Target, a DUF302 domain-containing protein from Bacteroidia: MTPMNEMFFESRSRFAFAETLQKLSDLIPSNGWKEISVLDLQELMKKNGKEILPVKVVELCKPDYAYRLLSDDSQRIYSNMLPCRISVYEKGDGNCYISRMNTAMMAAQLGGVTGEVMTAAYRDAEEMIRQLVVAE

Starting binder, a nanobody (VHH): QWQLVESGGGLVQAGGSLRLSCTASGFIFSERLMGWYRQTAGNEREWVAFILPKGGTGYADSVKGRFTISRDNAKNTVYLQMNSLKPEDTAVYYCATKEERGGYTVHYWGQGTPVTVSS

The predicted pose of the binder on its target:
Amino acid sequence: MTPMNEMFFESRSRFAFAETLQKLSDLIPSNGWKEISVLDLQELMKKNGKEILPVKVVELCKPDYAYRLLSDDSQRIYSNMLPCRISVYEKGDGNCYISRMNTAMMAAQLGGVTGEVMTAAYRDAEEMIRQLVVAE
Amino acid sequence: QWQLVESGGGLVQAGGSLRLSCTASGFIFSERLMGWYRQTAGNEREWVAFILPKGGTGYADSVKGRFTISRDNAKNTVYLQMNSLKPEDTAVYYCATKEERGGYTVHYWGQGTPVTVSS
């Protein structure tokens, strides 16, 4: 029982796998966010002869935030943090879970424009996730 | 009409072994994830193991290396081989499957088979 996982947060969805993904997709087009892609890791594993439980990674972007990082030579190194990713998956207990990176921690260390953008993106993403998960 | 019937529970000494069986009907067994759960009095059911249609498996940390889940799709049967049993493994064991219905996960359970591990 590690008391915390400071690099990632995991929350249990109130809904099953397919419904969680649909609801997340419905929430993303708000406040300038766009769904960029969905990586189906179960299908990738299946194509390589490996069987796993469902796992999808949703990639989303708010172009106004991304522009602040990508338009400047000194900030472009942080493109490796783009786009934002929200992972949705099942565990063996039959429940659906949502995980994401703790980008607020990185934002606090970086500061400046990068820190501001990452903090704002984190808050937006957490509000979407809060609507889908069981309360702590 | 989905039915799951567990069997094979009983009394066993610590360090011993038991094999649980669960026979399924009313659904296409070969296409379904199957699982085992256990429950002690006054507690919620605890996930133990799962097996995927083509044989991929997973286990709770408390049973890894001691328990093995398997399936025989021709017999519509899932098994739990329990070795190196401890008193802490004492519980009612349930066979389970699940579906997504109305946006929620719905579990289907058997009646349970009691396992008692004496010290």

The site joins three stretches of the target: a loop and helix start from Arg14 to Glu19, a loop from Glu51 to Leu53 with Lys46 nearby, and a turn between strands from Glu90 to Gly94. The nanobody meets the first with CDR3 and the second with CDR2. Both CDRs also reach the turn, as do its framework residues Tyr37 and Trp47. Numbering is sequential along each chain and follows no antibody scheme. All structures and outcomes here are computed, and none has been measured.

## Design 1: Leu52→Lys

Should Leu52→Lys be made, predicted recognition of the target deteriorates sharply. Leu52, in the binder's CDR2, lies against target Glu51, Ile52 and Leu53, and the lysine variant cannot be placed reliably. A nearby glutamate makes a positive charge look attractive, but this spot probably needs a hydrophobic side chain to cover the nonpolar residues beside it.

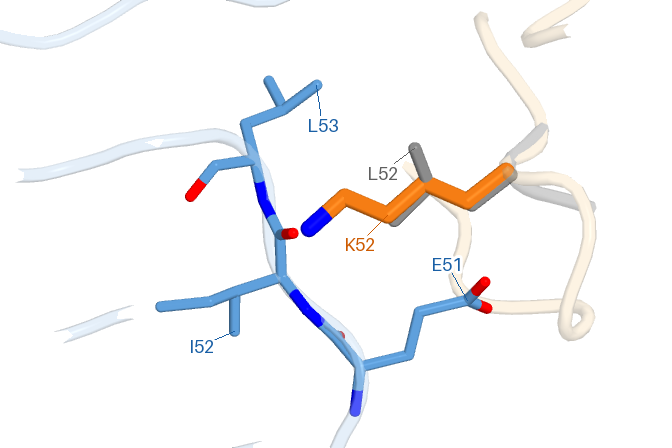
Leu52→Lys laid onto the earlier pose, with the old side chain gray, the new one orange, and target Glu51, Ile52 and Leu53 blue. Dashes in these pictures mark polar contacts in a single prediction; the discussion ignores those that don't recur across predictions.

## Design 2: Pro53→Thr/Lys98→Arg/Glu100→Gln

Relative to the current lead, still the starting nanobody, Pro53→Thr/Lys98→Arg/Glu100→Gln makes a poorer predicted binder. In the lead, Pro53 of CDR2 grazes target Glu51. In CDR3, Lys98 forms a salt bridge with target Glu90, and Glu100 hydrogen-bonds to the backbone of target Ala18 and Glu19. The variant has no dependable bound model, and the loss cannot be assigned to any one swap.

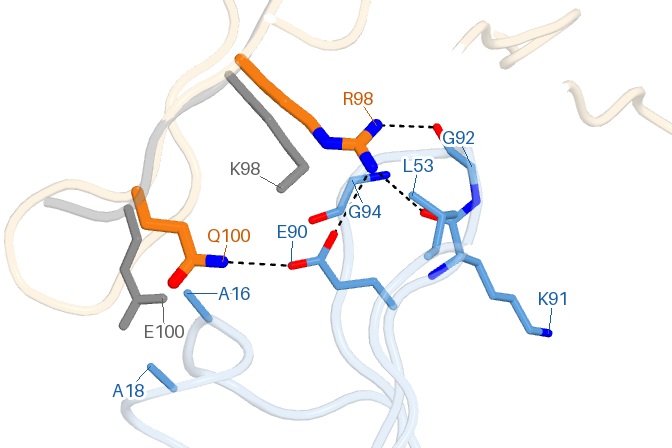
Lys98→Arg and Glu100→Gln, with target residues including Ala16, Ala18 and Glu90.

## Design 3: Tyr104→Trp

Here Tyr104→Trp greatly lowers predicted binding. Tyr104 in CDR3 rests against target Phe15, whereas the tryptophan variant finds no convincing position. Both side chains are aromatic, so that property alone seems insufficient. The larger ring may fit badly, or the hydroxyl may be missed.

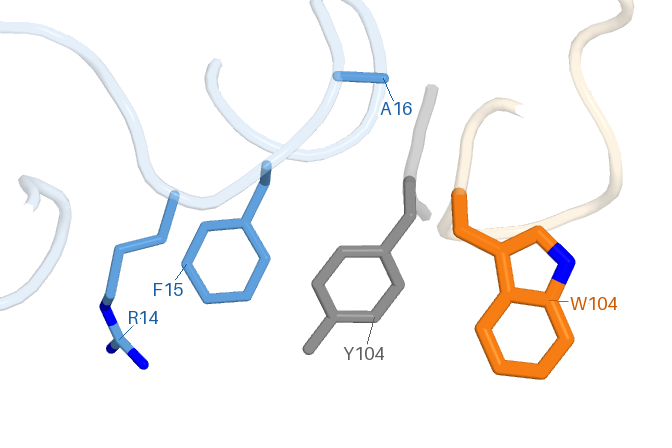
Tyr104→Trp laid onto the earlier pose beside target Arg14, Phe15 and Ala16.

## Design 4: Gly103→Ala

The bottom line on Gly103→Ala is much poorer predicted binding. Gly103 in CDR3 makes a backbone-to-backbone hydrogen bond with target Ala16, and with alanine the binding mode becomes uncertain. Glycine can adopt backbone angles that strain other residues, so even an added methyl group may disturb the loop shape behind this bond.

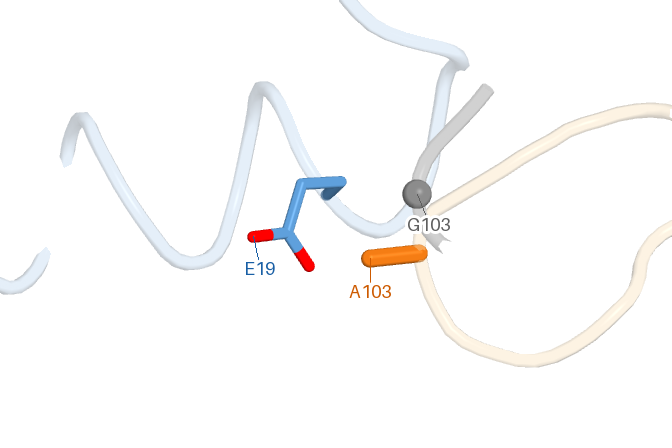
Gly103→Ala laid onto the earlier pose near target Glu19.

## Design 5: Thr105→Pro

Computationally, the binder carrying Thr105→Pro compares very unfavorably with the current lead. Thr105 in CDR3 only brushes target Ala16 and Gly94, yet the variant has no trustworthy placement. Such light contacts do not explain the loss. Proline restricts the backbone and removes its amide hydrogen, which could distort the loop.

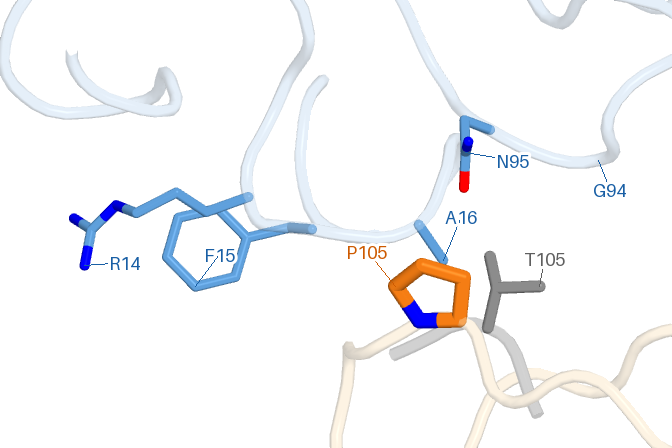
Thr105→Pro, with target residues including Phe15, Ala16 and Gly94.

## Design 6: Gly56→Tyr/Glu100→Val/Tyr104→Val

If Gly56→Tyr/Glu100→Val/Tyr104→Val is introduced, recognition is expected to deteriorate severely. In the lead, the backbone of CDR2's Gly56 hydrogen-bonds to target Glu51, while binder Glu100 and Tyr104 hold the target stretch from Phe15 to Glu19. No reliable complex emerges for the variant. Valine offers neither a carboxylate nor an aromatic ring, though each swap's share of the damage is unknown.

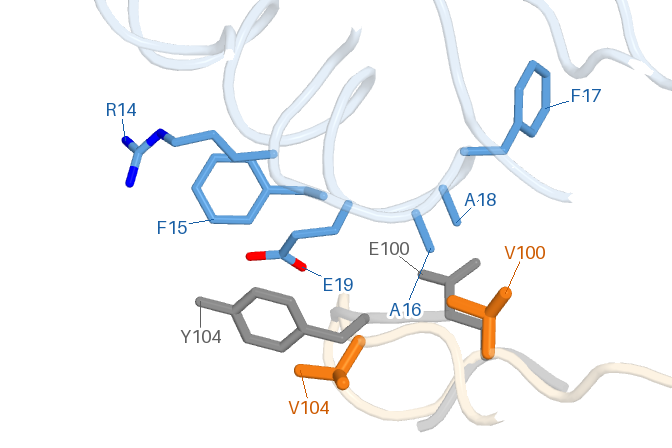
Glu100→Val and Tyr104→Val laid onto the earlier pose along target Arg14 to Glu19.

## Design 7: His107→Phe

Against the current lead, His107→Phe gives a better predicted binder. His107 in CDR3 hardly reaches target Asp93 and Gly94, while phenylalanine settles against that glycine. With no side chain, glycine leaves its backbone exposed, and a flat, nonpolar ring plausibly covers it better than the smaller, polar imidazole. This design becomes the current lead.

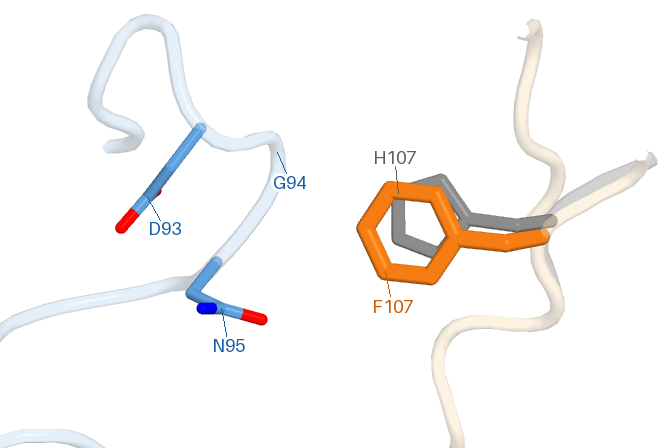
His107→Phe beside target Asp93, Gly94 and Asn95.

## Design 8: Gly55→Ser

Here Gly55→Ser keeps predicted binding about steady. Either residue at this CDR2 position hydrogen-bonds through its backbone to target Glu51. A small side chain apparently fits without adding anything useful, and the lead keeps its glycine.

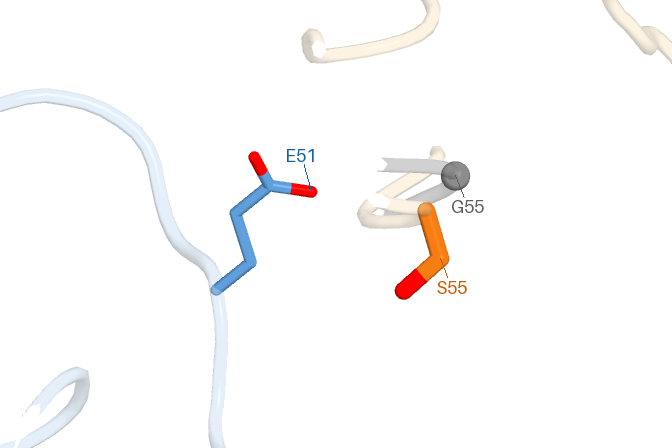
Gly55→Ser beside target Glu51.

## Design 9: Gly56→Ile/Tyr104→Trp/Thr105→Val

The verdict on Gly56→Ile/Tyr104→Trp/Thr105→Val is far poorer predicted binding. In the lead, Gly56 bonds to target Glu51, Tyr104 leans on target Phe15, and Thr105 makes only light contact. The variant's contacts cannot be read with confidence. Tyr104→Trp is harmful alone and might be enough to explain the result, so little can be learned about the other swaps.

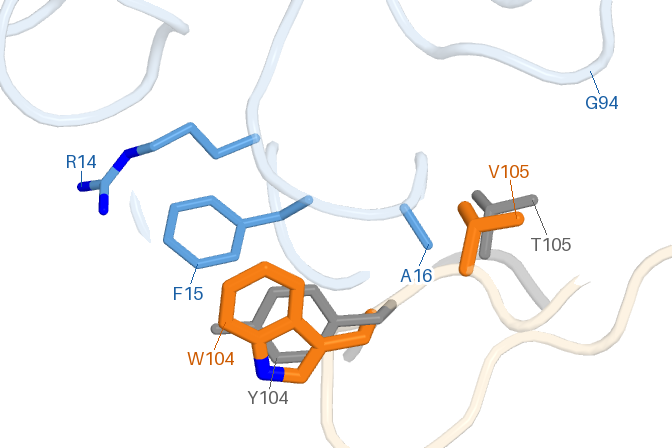
Tyr104→Trp and Thr105→Val, with target Arg14, Phe15, Ala16 and Gly94.

## Design 10: Phe50→Leu/Lys54→Thr/Gly56→Ile

In the model, the binder carrying Phe50→Leu/Lys54→Thr/Gly56→Ile binds far less favorably than the current lead. All three swaps fall in CDR2, where Phe50 lies against target Leu53 and Gly92, and the backbones of binder Lys54 and Gly56 bond to target Glu51. The variant has no well-defined position on the target. Threonine and isoleucine branch close to the backbone and may strain the loop, while leucine gives up a ring, but these effects cannot be separated.

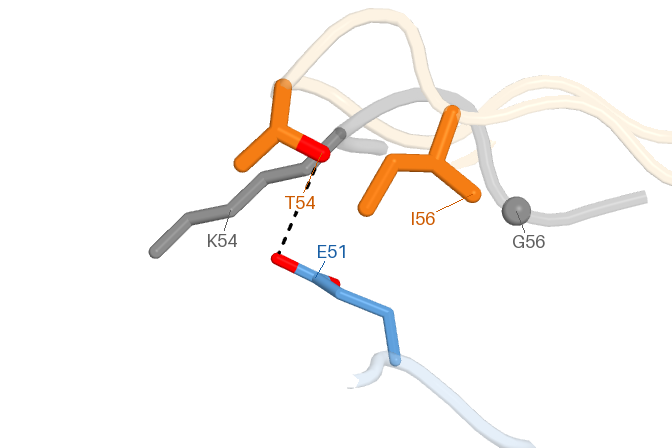
Lys54→Thr and Gly56→Ile beside target Glu51.

## Design 11: Gly103→Arg

Should Gly103→Arg be made, modelled recognition falls steeply. The backbone bond from binder Gly103 to target Ala16 gives way to an uncertain complex. Since small alanine also fares badly, losing glycine is a likelier cause than arginine's charge or length.

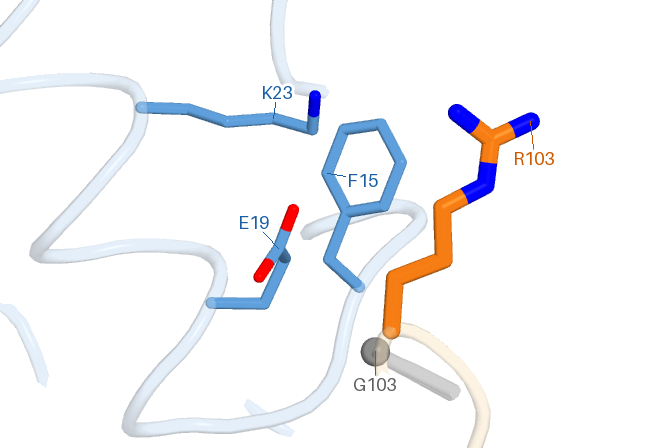
Gly103→Arg laid onto the earlier pose near target Phe15, Glu19 and Lys23.

## Design 12: Lys54→Arg

Relative to the current lead, Lys54→Arg makes a better predicted binder. Like lysine, arginine at this CDR2 position lies against target Glu51 and bonds to it through the backbone. It also comes close to the like charge of target Lys46, and binder Leu52 loses its contact with target Leu53. These changes do not explain the gain. Arg54 joins Phe107 in the new lead.

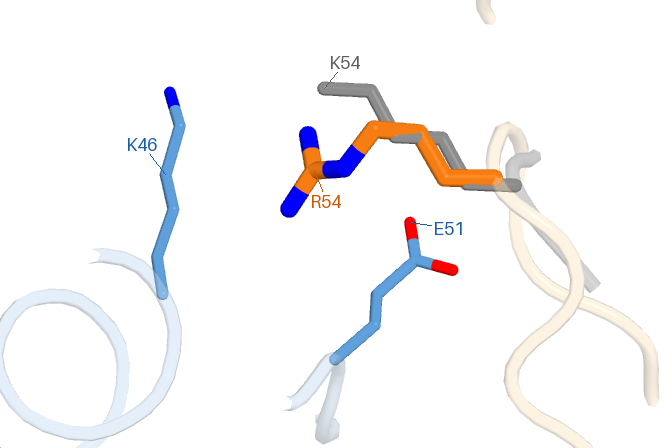
Lys54→Arg beside target Lys46 and Glu51.

## Design 13: Gly56→Asn/Tyr104→Gln/Phe107→His

Here Gly56→Asn/Tyr104→Gln/Phe107→His lowers computed binding by a wide margin. The swaps alter a glycine that bonds to target Glu51, remove the ring on target Phe15, and undo the favorable swap over target Gly94. No credible bound arrangement results, and any of the three could contribute.

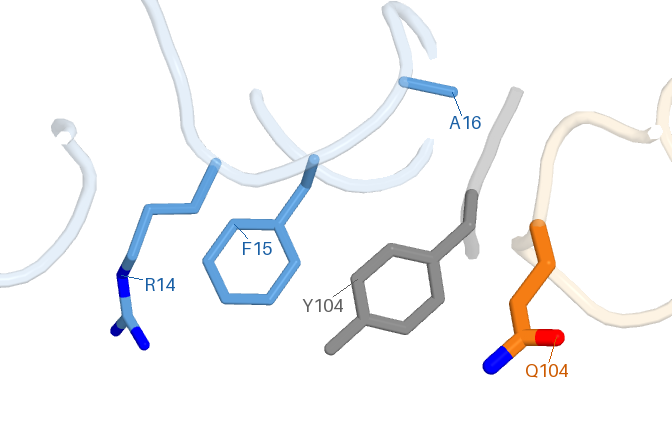
Tyr104→Gln laid onto the earlier pose beside target Arg14, Phe15 and Ala16.

## Design 14: Leu33→Met/Phe50→Tyr/Lys98→Arg

The bottom line on Leu33→Met/Phe50→Tyr/Lys98→Arg is improved predicted binding. In CDR1, Met33 rests on target Leu53, which the old leucine scarcely reaches. Binder Tyr50 keeps the ring contacts with target Leu53 and Gly92. Binder Arg98 retains the salt bridge to target Glu90 and adds hydrogen bonds to the backbone of target Lys91 and Gly92, as suits a guanidinium group rich in donors.

Nearby, binder Tyr37 shifts its hydrogen bond from the backbone of target Asp93 to that of Gly92, and binder Thr105 gains one to the backbone of target Gly94. A fuller grip on the turn may underlie the gain, but no swap can take sole credit, and Lys98→Arg also appears in the less favorable design 2. All three swaps enter the current lead.

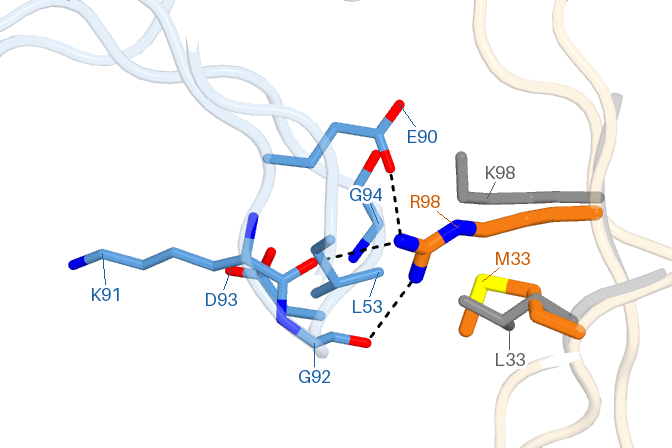
Lys98→Arg and Leu33→Met, with target Leu53 and Glu90 to Gly94.

## Design 15: Phe107→Lys

Computationally, the binder carrying Phe107→Lys falls far behind the current lead. Lysine still touches target Gly94 and adds hydrogen bonds to target Asn95 and the Asp93 backbone, while binder Met33 and Tyr37 also gain contacts. However, binder Arg98 loses its bonds to target Lys91 and Gly92, and binder Glu100 loses its bond to target Ala18. New contacts in one place seem to cost more valuable ones elsewhere, and the lead keeps Phe107.

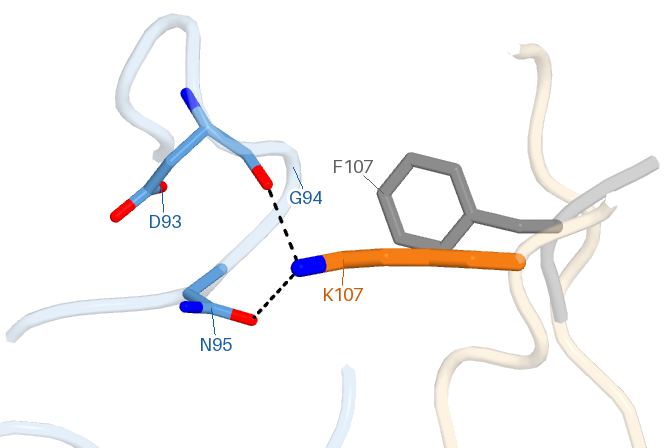
Phe107→Lys beside target Asp93, Gly94 and Asn95.

## Design 16: Gly103→His

With Gly103→His, recognition is predicted to deteriorate greatly. The lead's glycine pairs with the backbone of target Ala16, whereas the histidine variant cannot be positioned with any assurance. Alanine, arginine and histidine differ widely yet fare alike, suggesting that this bend of CDR3 needs glycine's flexibility or lack of bulk.

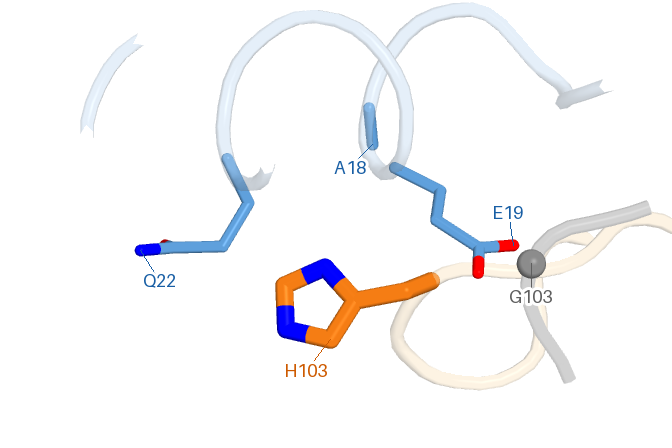
Gly103→His near target Ala18, Glu19 and Gln22.

## Design 17: Glu100→Lys

Compared with the current lead, Glu100→Lys makes a much poorer predicted binder. Binder Glu100 nestles against target Ala16 and Ala18 and bonds to the backbone of Ala18 and Glu19, while the lysine variant yields no dependable complex. The start of a helix exposes amide hydrogens and carries a partial positive charge. A carboxylate probably caps it in a way that positively charged lysine cannot.

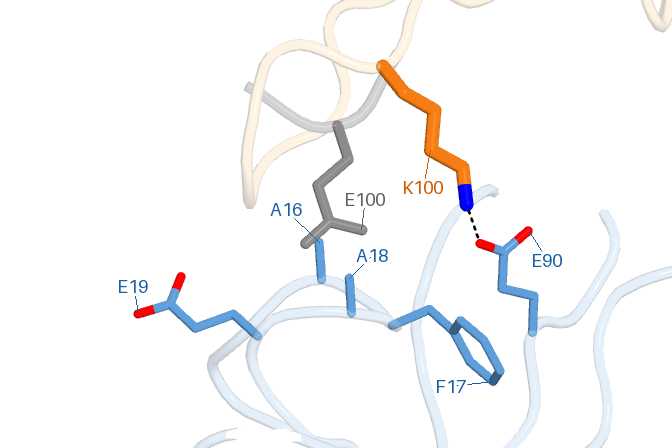
Glu100→Lys, with target Ala16 to Glu19 and Glu90.

## Design 18: Pro53→Asn

Here Pro53→Asn sharply lowers predicted binding. Binder Pro53 only skims target Glu51, so direct contact does not explain why the variant lacks a reliable fit. Proline's rigid ring may hold CDR2 in shape, which would also be consistent with the loss in design 2. The lead keeps Pro53.

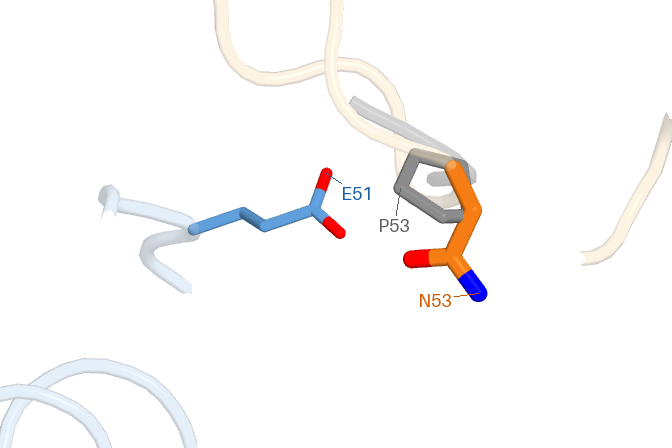
Pro53→Asn laid onto the earlier pose near target Glu51.

## The best design and what the target wants

Design 14 is the best overall, carrying Leu33→Met/Phe50→Tyr/Lys54→Arg/Lys98→Arg/His107→Phe. It is predicted to bind far better than the start, although confidence in its interface is only moderate.

Final sequence: QWQLVESGGGLVQAGGSLRLSCTASGFIFSERMMGWYRQTAGNEREWVAYILPRGGTGYADSVKGRFTISRDNAKNTVYLQMNSLKPEDTAVYYCATREERGGYTVFYWGQGTPVTVSS

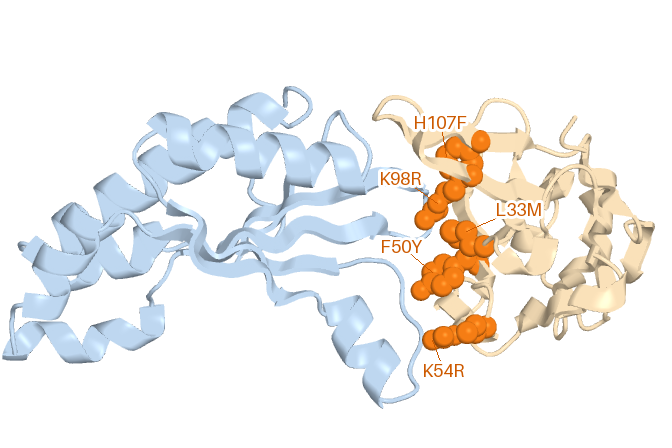
The whole final complex, with the target pale blue, the binder pale orange, and side chains that differ from the start as orange spheres.

Along target Phe15 to Glu19, the predictions favor a CDR3 with glutamate at 100 to cap the helix, glycine at 103 for backbone pairing, and tyrosine at 104 against target Phe15. Along target Glu51 to Leu53, they favor a CDR2 with hydrophobic Leu52, rigid Pro53 and arginine over lysine at 54. Binder positions 54 to 56 hold target Glu51 through their backbone. Position 55 accepts glycine or serine, and glycine is the cautious choice at 56, which is only changed alongside other swaps.

At the target's Glu90 to Gly94 turn, the predictions favor a nonpolar ring at binder position 107, with support from the binder's Tyr37, Trp47 and Thr105. They also favor binder Met33, Tyr50 and Arg98 as a set, which covers target Leu53, pairs with target Glu90 and donates hydrogen bonds to the turn's backbone.

The binder changes they disfavor are lysine at 52, 100 or 107, a side chain at 103, tryptophan at 104, proline at 105 and the loss of proline at 53. Many of the modelled hydrogen bonds involve backbone atoms, so preserving loop shape appears to matter alongside the choice of side chains that touch the target.